Side-chain swaps in a nanobody against a BLUF domain protein

A proline at the start of a helix was the landmark of the binding site on this target, a BLUF domain-containing protein from Pseudomonadota. The site covered that helix and the neighbouring strands and loops, and the binder was a nanobody (VHH).

Target sequence: MRQLVYISSVRKPAEVDPAVILAQSRRNNARARVTGLLFFDGKRFLQALEGDDATVDATFARIQADGRHHALVVLSNRSIEQREFGEWAMAYQAPGEDGGDPLERIGRLTANADPAVRATFAGFAKVRRAA

Starting nanobody: QVQLVESGGGSVQAGGSLRLSCVASGDISNIWQYGWFRQAPGKEREGVAALLVEYGRAYYADSVKGRFTVSLDNAKNTVYLQMNSLKPEDTALYYCAAAAITFEEDGEGGFARYWGQGTQVTVSA

The two are predicted to dock like this:
């Protein structure tokens, strides 16, 4: 089984609708049996993908071809024995949101992930909260 | 352009302690995360600990939580792994790792992960 983590930049931040991305990702991931976490902070995507090798490759190819983002960088790509996320989830933080703390939510969603993956998601969320 | 050099490995009895050191040199300004990984014979390499440089927050594998502590001395650019209450199961080749991320104006992202050569830790019963 494979786990791939990447980060990318949105081309047109004002045109991104998190609800549309969530609905599309839920459909695609359910069909492909992909688990992981997608974090969106209004400017960048950070995603972990888990599944068998062929499924991860196909899913990542679709992500690479998606014109809504660019500057895609693979942060890790490794074999895993068990799914670390178990289910697919999405988290996002937009400026001016009055909701909960995305760092706490990311902490819960990544609790069973490799220490380096946990640090990556937490670090990305903390950078967005800096003054 | 980043070099990592581990030291401090060796043999110790179960229940003992070791401190691993990893000196980082070169273009280290973009490193945002350090980590320790280990690989036992016949097993996959696994993450042991990770440290966010800017915030000093550490993350641990469940198998070592409470026994191992990762830290950074910014003045010496040295990452430590303090290993207490060592068990025979901790026997492995331990690797220091560093992750650097850069973002360019044109949207090009750069990611590099650097590895040390590894230092052997052997824990006898």
């Amino acid at each position: 089984m494979r786990q791939l983590v990447y980060i990318s930049s949105v081309r047109k931040p004002a045109e991104v609708d998190p609800a549309v991305i969530l609905a599309q990702s839920r459909r695609n991931n359910a069909r492909a049996r992909v688990t992981g976490l997608l974090f969106f902070d209004g400017k960048r995507f950070l995603q972990a993908l888990e599944g068998d090798d062929a499924t991860v490759d196909a899913t990542f190819a679709r992500i690479q071809a998606d014109g809504r983002h660019h500057a895609l960088v693979v942060l890790s790509n490794r074999s895993i024995e068990q799914r670390e996320f178990g289910e697919w989830a999405m988290a996002y933080q937009a400026p001016g949101e009055d909701g909960g703390d995305p760092l706490e939510r990311i902490g819960r969603l990544t609790a069973n992930a490799d220490p380096a993956v946990r640090a990556t998601f937490a670090g990305f969320a903390k950078v967005r909260r800096a003054a | 352009q980043v070099q990592l050099v581990e030291s401090g490995g060796g043999s110790v009895q179960a229940g003992g302690s070791l401190r691993l050191s990893c000196v980082a040199s070169g273009d280290i300004s973009n490193i945002w995360q350090y980590g320790w990984f280990r690989q036992a014979p016949g097993k996959e390499r696994e993450g042991v600990a990770a440290l966010l440089v800017e915030y000093g927050r550490a993350y641990y594998a469940d198998s070592v939580k409470g026994r191992f502590t990762v830290s950074l001395d910014n003045a010496k650019n040295t990452v430590y792994l303090q290993m207490n209450s060592l068990k025979p199961e901790d026997t492995a080749l331990y690797y220091c790792a560093a992750a650097a991320i850069t973002f360019e104006e044109d949207g090009e992202g750069g990611f590099a992960r650097y590895w040390g050569q590894g230092t052997q830790v052997t824990v006898s019963a």

All structures were predicted, and each effect came from comparing computed interfaces, so nothing here was measured. Numbering runs sequentially along each chain and follows no antibody scheme.

At the start, the nanobody's CDR1 and CDR2 lay against the target helix from Pro115 to Lys126, while CDR3 reached the strands. Each mutant was built from and compared with the baseline, meaning the best design so far, and its swaps were carried forward only where stated.

The first mutant combined Leu52→Phe and Arg57→Thr in CDR2. Leu52 had rested on the target's Ala119, Ala122 and Gly123, and Arg57 had sat near the like-charged Lys126. The pair was predicted to weaken binding greatly. No reliable pose emerged. A phenyl ring may have been too bulky so close to the helix, but the two swaps could not be judged separately.

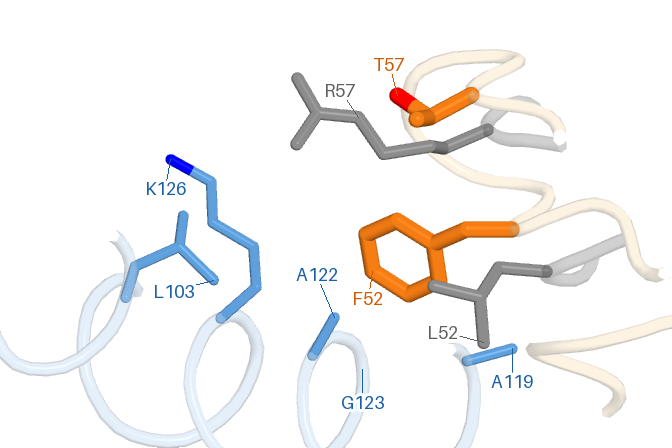
Leu52→Phe and Arg57→Thr, with old side chains in gray, new ones in orange, and target residues including Ala119, Gly123 and Lys126 in blue. Dashes in these pictures mark polar contacts in a single prediction; a bond that most other predictions lack is treated as absent in the text.

Tyr59→Leu replaced a CDR2 ring that had covered the target's Pro115, Arg118 and Ala119. This mutant was predicted to bind far worse and could not be placed with confidence. Aromatic rings often stack well against proline, and branched leucine probably could not supply the same flat surface.

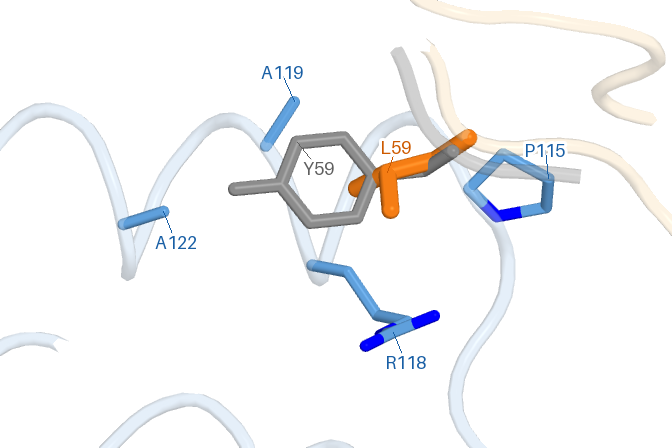
Tyr59→Leu beside target Pro115, Arg118, Ala119 and Ala122.

Tyr59→His changed the same ring over Pro115, together with Gly107→Lys at a CDR3 position with no stable target contact. The predicted effect was strongly negative, and the binding mode became uncertain. Histidine may have been too small and polar to stand in for tyrosine, although the new lysine could also have contributed.

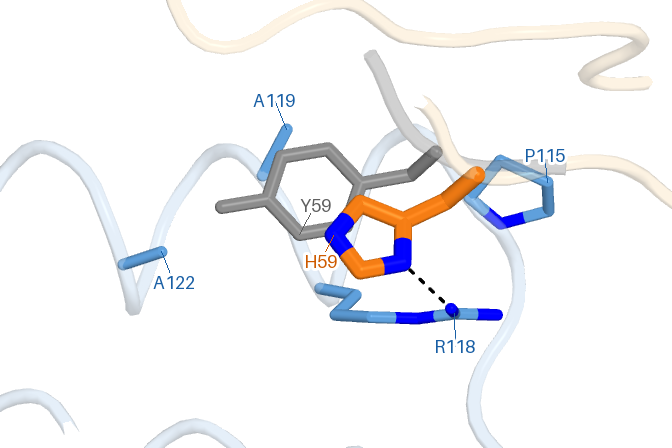
Tyr59→His with target Pro115, Arg118, Ala119 and Ala122.

Arg57→Glu reversed the charge next to the target's Lys126, while Arg113→Leu replaced a CDR3 residue that had only grazed Leu75. Together they were expected to help, and this mutant became the baseline. Glu57 formed a salt bridge with Lys126, Leu113 made no lasting contact, and the nanobody's Leu52 slipped off Ala122. Turning repulsion into attraction was the likeliest reason, though neither swap was tested alone.

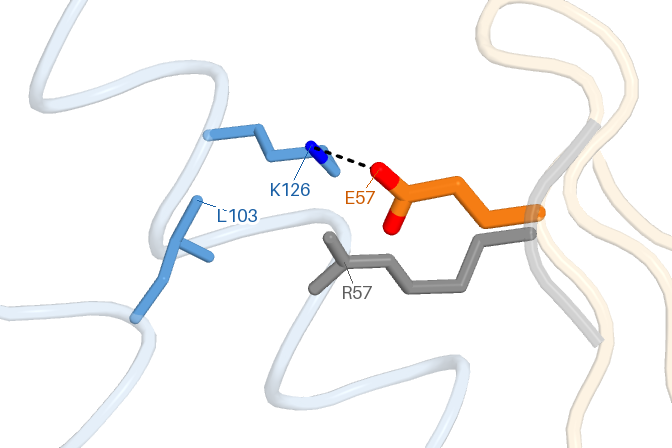
Arg57→Glu near target Lys126 and Leu103.

Phe103→Met altered a CDR3 residue that, in the new baseline, lay against the target's Arg44 and Phe124. Predicted binding was essentially unchanged, and the swap was not kept. Methionine merely brushed Arg44, which suggested that the ring's contacts had added little.

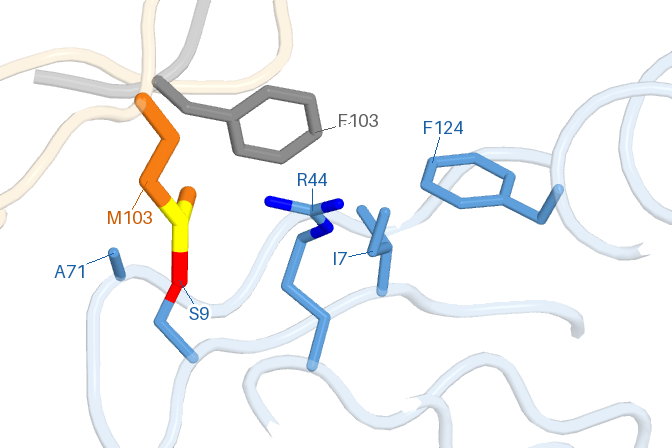
Phe103→Met among target residues including Ile7, Arg44 and Phe124.

Ala50→Ser added a hydroxyl to a small CDR2 side chain that had been tucked against the target's Pro115. It was expected to hurt badly. There was no trustworthy pose to inspect, but a polar group in a snug nonpolar space would plausibly have lost its water without finding a hydrogen-bond partner.

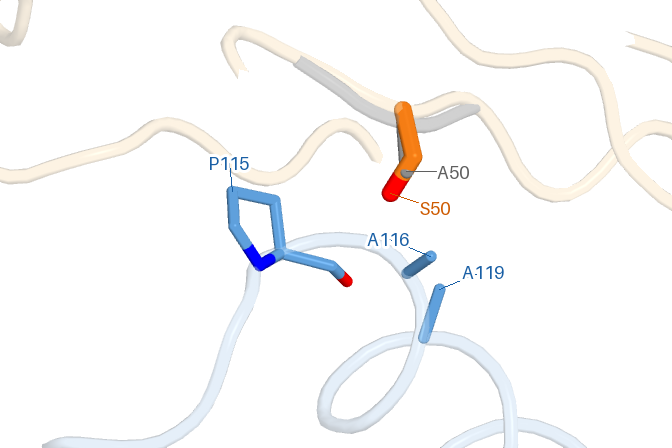
Ala50→Ser laid onto the baseline pose, with target Pro115, Ala116 and Ala119.

Ala50→Val put a larger, nonpolar group at the same contact with Pro115. This was predicted to weaken binding sharply. Valine reached the target's Ala116 and Ala119 as well as Pro115, but the pose shifted: the nanobody's Gln33 came off Ala119, Tyr59 off Arg118, and Phe103 off Phe124. The extra bulk appeared to pry the neighbouring contacts apart.

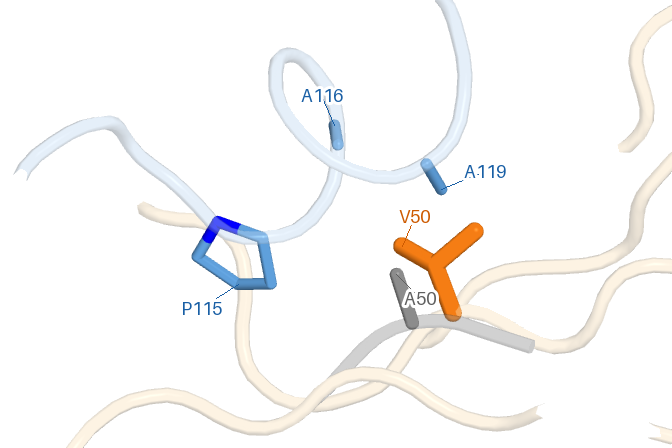
Ala50→Val facing target Pro115, Ala116 and Ala119.

Gly107→His and Phe111→Val came together in CDR3. Gly107 had lightly touched the target's His70, and Phe111 had lain across Val73 and Leu75. The mutant was predicted to bind much worse. His107 found no steady partner, while Val111 touched Ile7 and Val73 but missed Leu75. The nanobody's Gln33 gained a hydrogen bond to the Thr120 backbone. Valine probably covered the strands less well, though losing a flexible glycine may also have mattered.

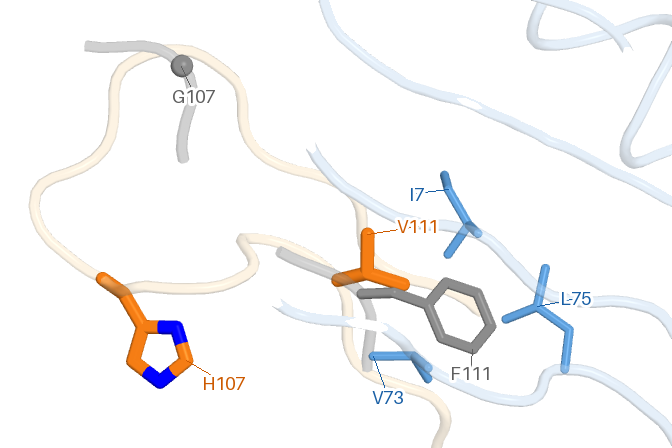
Phe111→Val and Gly107→His, with the old binder laid onto the new pose, near target Ile7, Val73 and Leu75.

Ala50→Gly removed the methyl group that had met the target's Pro115. The predicted effect was large and negative, with no dependable pose. Glycine may have left a cavity or loosened the backbone. Taken with serine and valine, it suggested a space suited to a methyl group and little else.

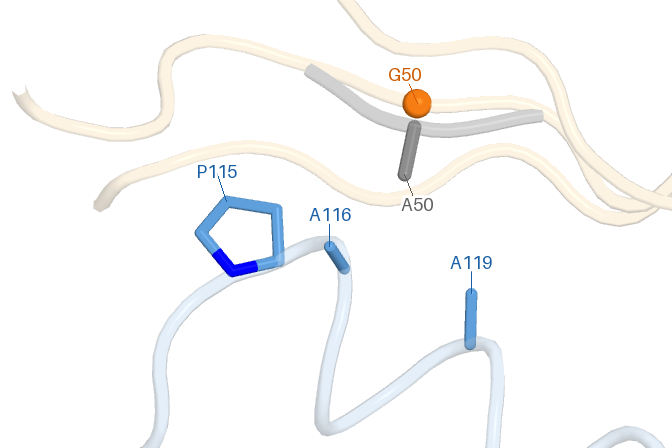
Ala50→Gly laid onto the baseline pose, beside target Pro115, Ala116 and Ala119.

The next mutant paired Tyr55→Gln in CDR2 with Gly109→Tyr in CDR3. Tyr55 had leaned on the target's Lys126, and Gly109 had made no regular contact. These swaps were expected to hurt. Gln55 still touched Lys126, and Tyr109 lay against Arg44 and made a backbone hydrogen bond to Ser9. The rest of CDR3 traded partners: Glu108 engaged His70, Phe111 exchanged Leu75 for Arg44, and Phe103 lost Arg44 and Phe124. This mix of gains and losses did not reveal which swap was responsible.

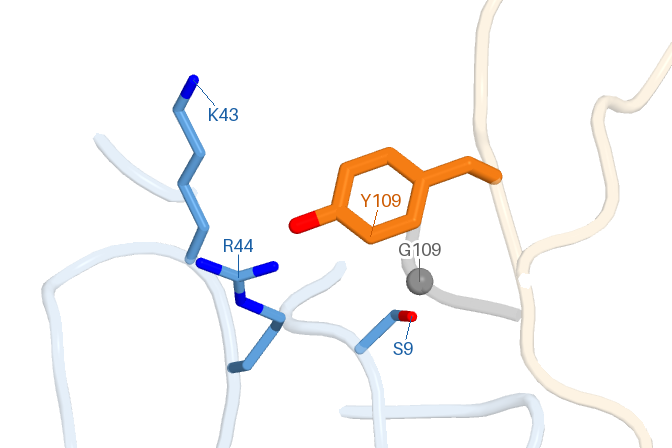
Gly109→Tyr, with the old binder laid onto the new pose, near target Ser9, Lys43 and Arg44.

Glu108→Tyr changed a CDR3 residue that had no persistent contact in the baseline. The predicted effect was neutral, so glutamate stayed. The tyrosine settled against the target's Ile7 and Ala71, while the nanobody's Gln33 lost its packing on Ala119. A gain on one side of the interface may have been offset on the other.

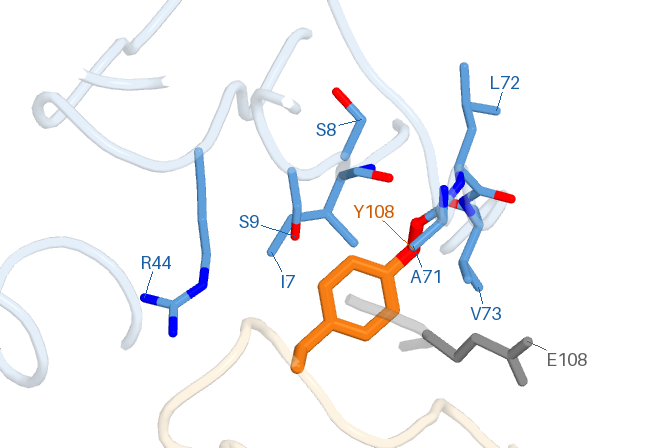
Glu108→Tyr, with the old binder laid onto the new pose, among target residues including Ile7, Arg44 and Ala71.

Gly109→Glu placed an acid at another CDR3 position without a steady partner. It was predicted to strengthen binding greatly, and this mutant became the baseline. Glu109 formed salt bridges with the target's Lys43 and Arg44 and a backbone hydrogen bond to Ser9. Tyr109 had made that hydrogen bond too, so charge pairing seemed the more likely source of the gain. Elsewhere, the nanobody's Gln33 gained hydrogen bonds to the backbone of Ala116 and Thr120, and Glu108 met His70, while Trp32 left Thr120 and Gly123, and Phe103 left Arg44.

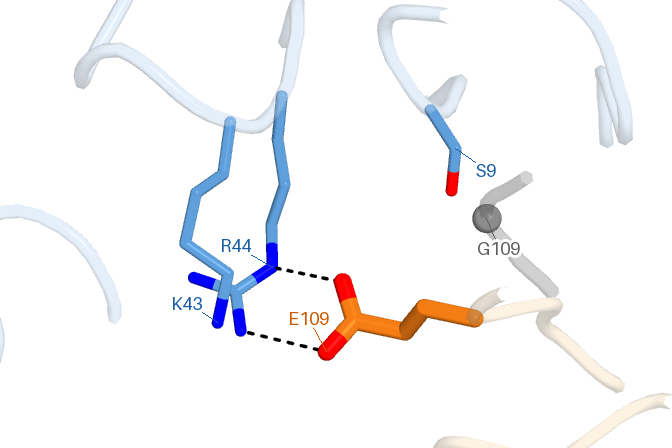
Gly109→Glu, with the old binder laid onto the new pose, beside target Ser9, Lys43 and Arg44.

Phe111→Trp enlarged a ring that by then nestled among the target's Ile7, Ser8, Ser9, Arg44 and Val73. The mutant was predicted to bind worse. Tryptophan kept Ile7 and Val73 and reached Phe124, but gave up both serines and Arg44. The nanobody's Trp32 picked up Gly123 and Val127. The larger indole probably could not sit where the phenyl ring had.

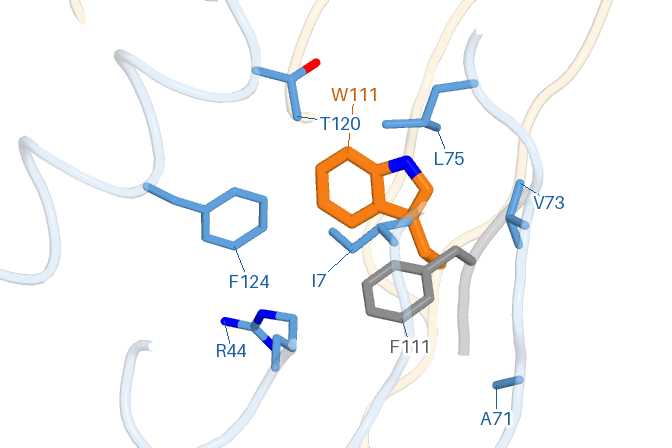
Phe111→Trp among target residues including Ile7, Arg44, Val73 and Phe124.

Phe111→Met replaced the same ring on the strands, along with Leu113→Asp at a residue that had come to rest on the target's Leu75. The combination was expected to hurt severely. Met111 held only Ile7 and Val73, and Asp113 had no stable contact. On the helix, the nanobody's Gln33 lost its bonds to the target backbone, although Trp32 gained Thr120 and Tyr59 gained Ala122. Either swap could have done harm by reducing nonpolar cover on the strands.

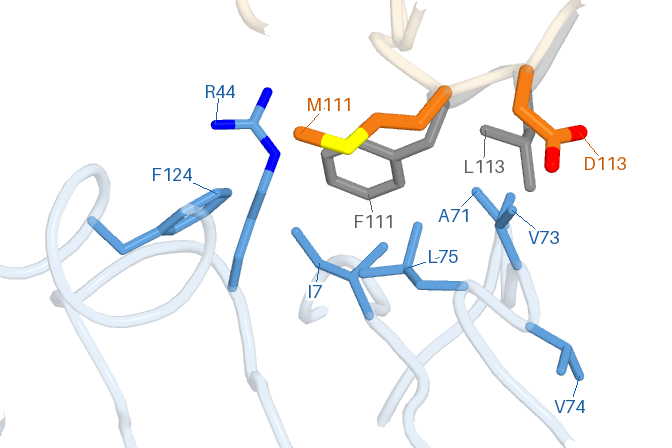
Phe111→Met and Leu113→Asp with target residues including Ile7, Arg44, Val73 and Leu75.

Phe111→Leu, made alone, put an aliphatic side chain in place of the ring between the target's Ile7, Arg44 and Val73. Its predicted effect was strongly negative. Leucine retained only Ile7, and Gln33 again lost its bonds to the helix backbone, while the nanobody's framework Glu44 gained a contact with the target's Arg78. Hydrophobicity alone was apparently not enough without the ring's size and flat shape.

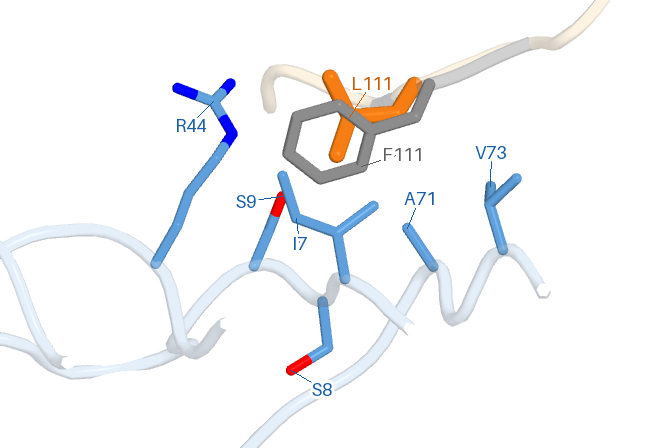
Phe111→Leu among target residues including Ile7, Ser8, Ser9, Arg44 and Val73.

Tyr59→Arg introduced a positive charge where the tyrosine had spanned the target's Pro115, Arg118 and Ala119. This was predicted to weaken binding drastically, and no convincing pose was found. Repulsion from Arg118 was possible, but the simplest inference across leucine, histidine and arginine was that none could replace tyrosine's broad ring.

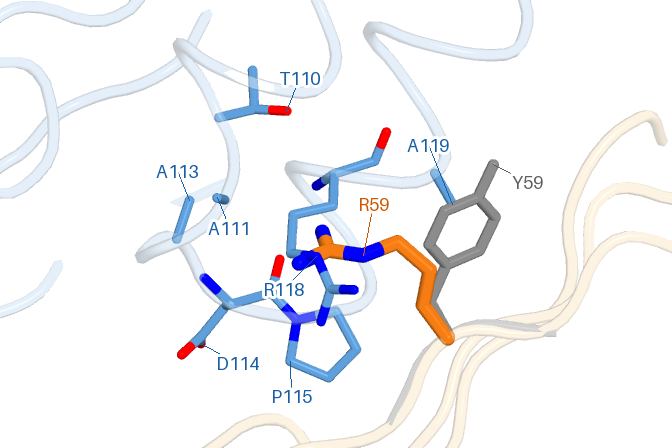
Tyr59→Arg laid onto the baseline pose, near target residues including Asp114, Pro115, Arg118 and Ala119.

Gln33→Met in CDR1 was paired with Leu52→Ile in CDR2. Gln33 had hydrogen-bonded to the target's Ala116 and Thr120 and touched Ala119, and Leu52 had lain over Ala119 and Gly123. The mutant was predicted to bind far worse. Met33 touched Ala116 and Ala119 without the hydrogen bonds, and Ile52 kept only Ala119. The nanobody's Phe111 also lost Ser8 and Ser9, its Glu44 moved from Ser79 to Arg78, and its Trp32 regained Thr120. Losing the glutamine amide was a plausible cause, though isoleucine's different branching could have shared the blame.

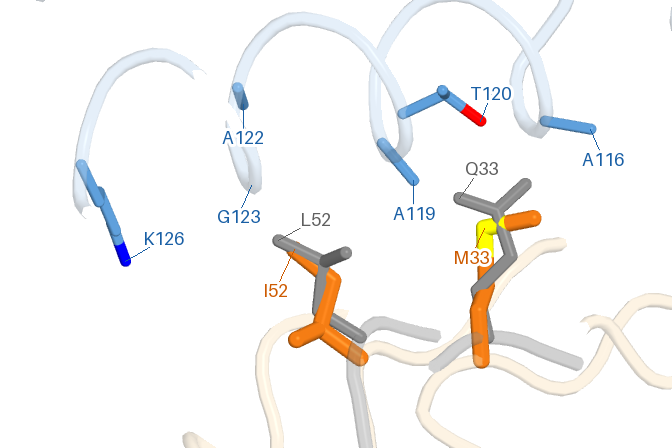
Gln33→Met and Leu52→Ile against target residues including Ala116, Ala119, Thr120 and Gly123.

Ala50→Tyr and Phe111→Tyr altered both halves of the interface. Ala50 had fitted against the target's Pro115 and Ala116, and Phe111 against the strand patch around Ile7 and Val73. The pair was expected to hurt greatly, and the complex could not be modelled with confidence. Crowding at position 50 seemed likely, since even valine had shifted the pose, but the effect of a hydroxyl at 111 remained unknown.

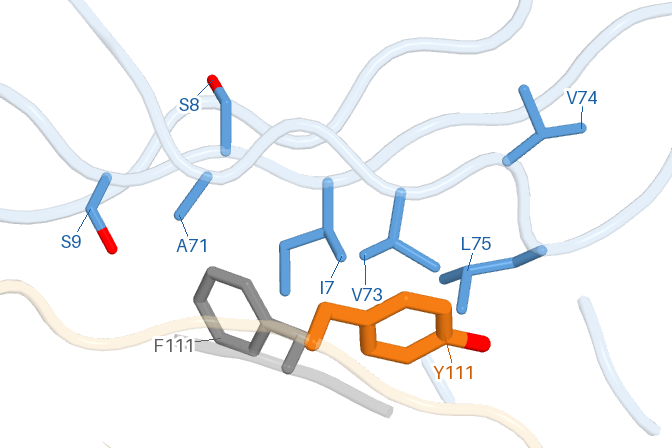
Phe111→Tyr laid onto the baseline pose, among target residues including Ile7, Ser8, Ser9 and Val73.

The best design overall carried Arg57→Glu, Gly109→Glu and Arg113→Leu. It had a confidently modelled interface and was predicted to bind far better than the starting nanobody.

Final nanobody: QVQLVESGGGSVQAGGSLRLSCVASGDISNIWQYGWFRQAPGKEREGVAALLVEYGEAYYADSVKGRFTVSLDNAKNTVYLQMNSLKPEDTALYYCAAAAITFEEDGEEGFALYWGQGTQVTVSA

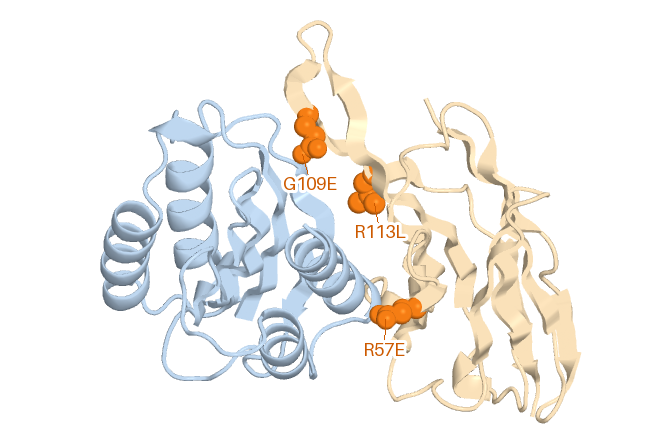
The whole final complex, with the target in pale blue, the nanobody in pale orange, and the side chains from Arg57→Glu, Gly109→Glu and Arg113→Leu as orange spheres.

The predictions favored a binder that met this target's positive charges with acids. The clearest case was Glu109 facing the target's Lys43 and Arg44. Glu57 facing Lys126 fitted the same pattern, although its benefit was seen only together with Leu113, which ended up against the target's Leu75.

Between those charges, the predictions favored a close match in shape: alanine at nanobody position 50 against Pro115, tyrosine at 59 across the start of the helix, and phenylalanine at 111 on the strands. Evidence from paired swaps also supported keeping a hydrogen-bonding glutamine at 33 and leucine at 52. Positions 103 and 108 each tolerated the one swap tried. The changes to avoid were making position 50 larger, smaller or polar, giving up the tyrosine at 59, and putting an aliphatic chain or a bulkier ring at 111. A positive charge beside the target's Lys126 was probably unfavorable as well.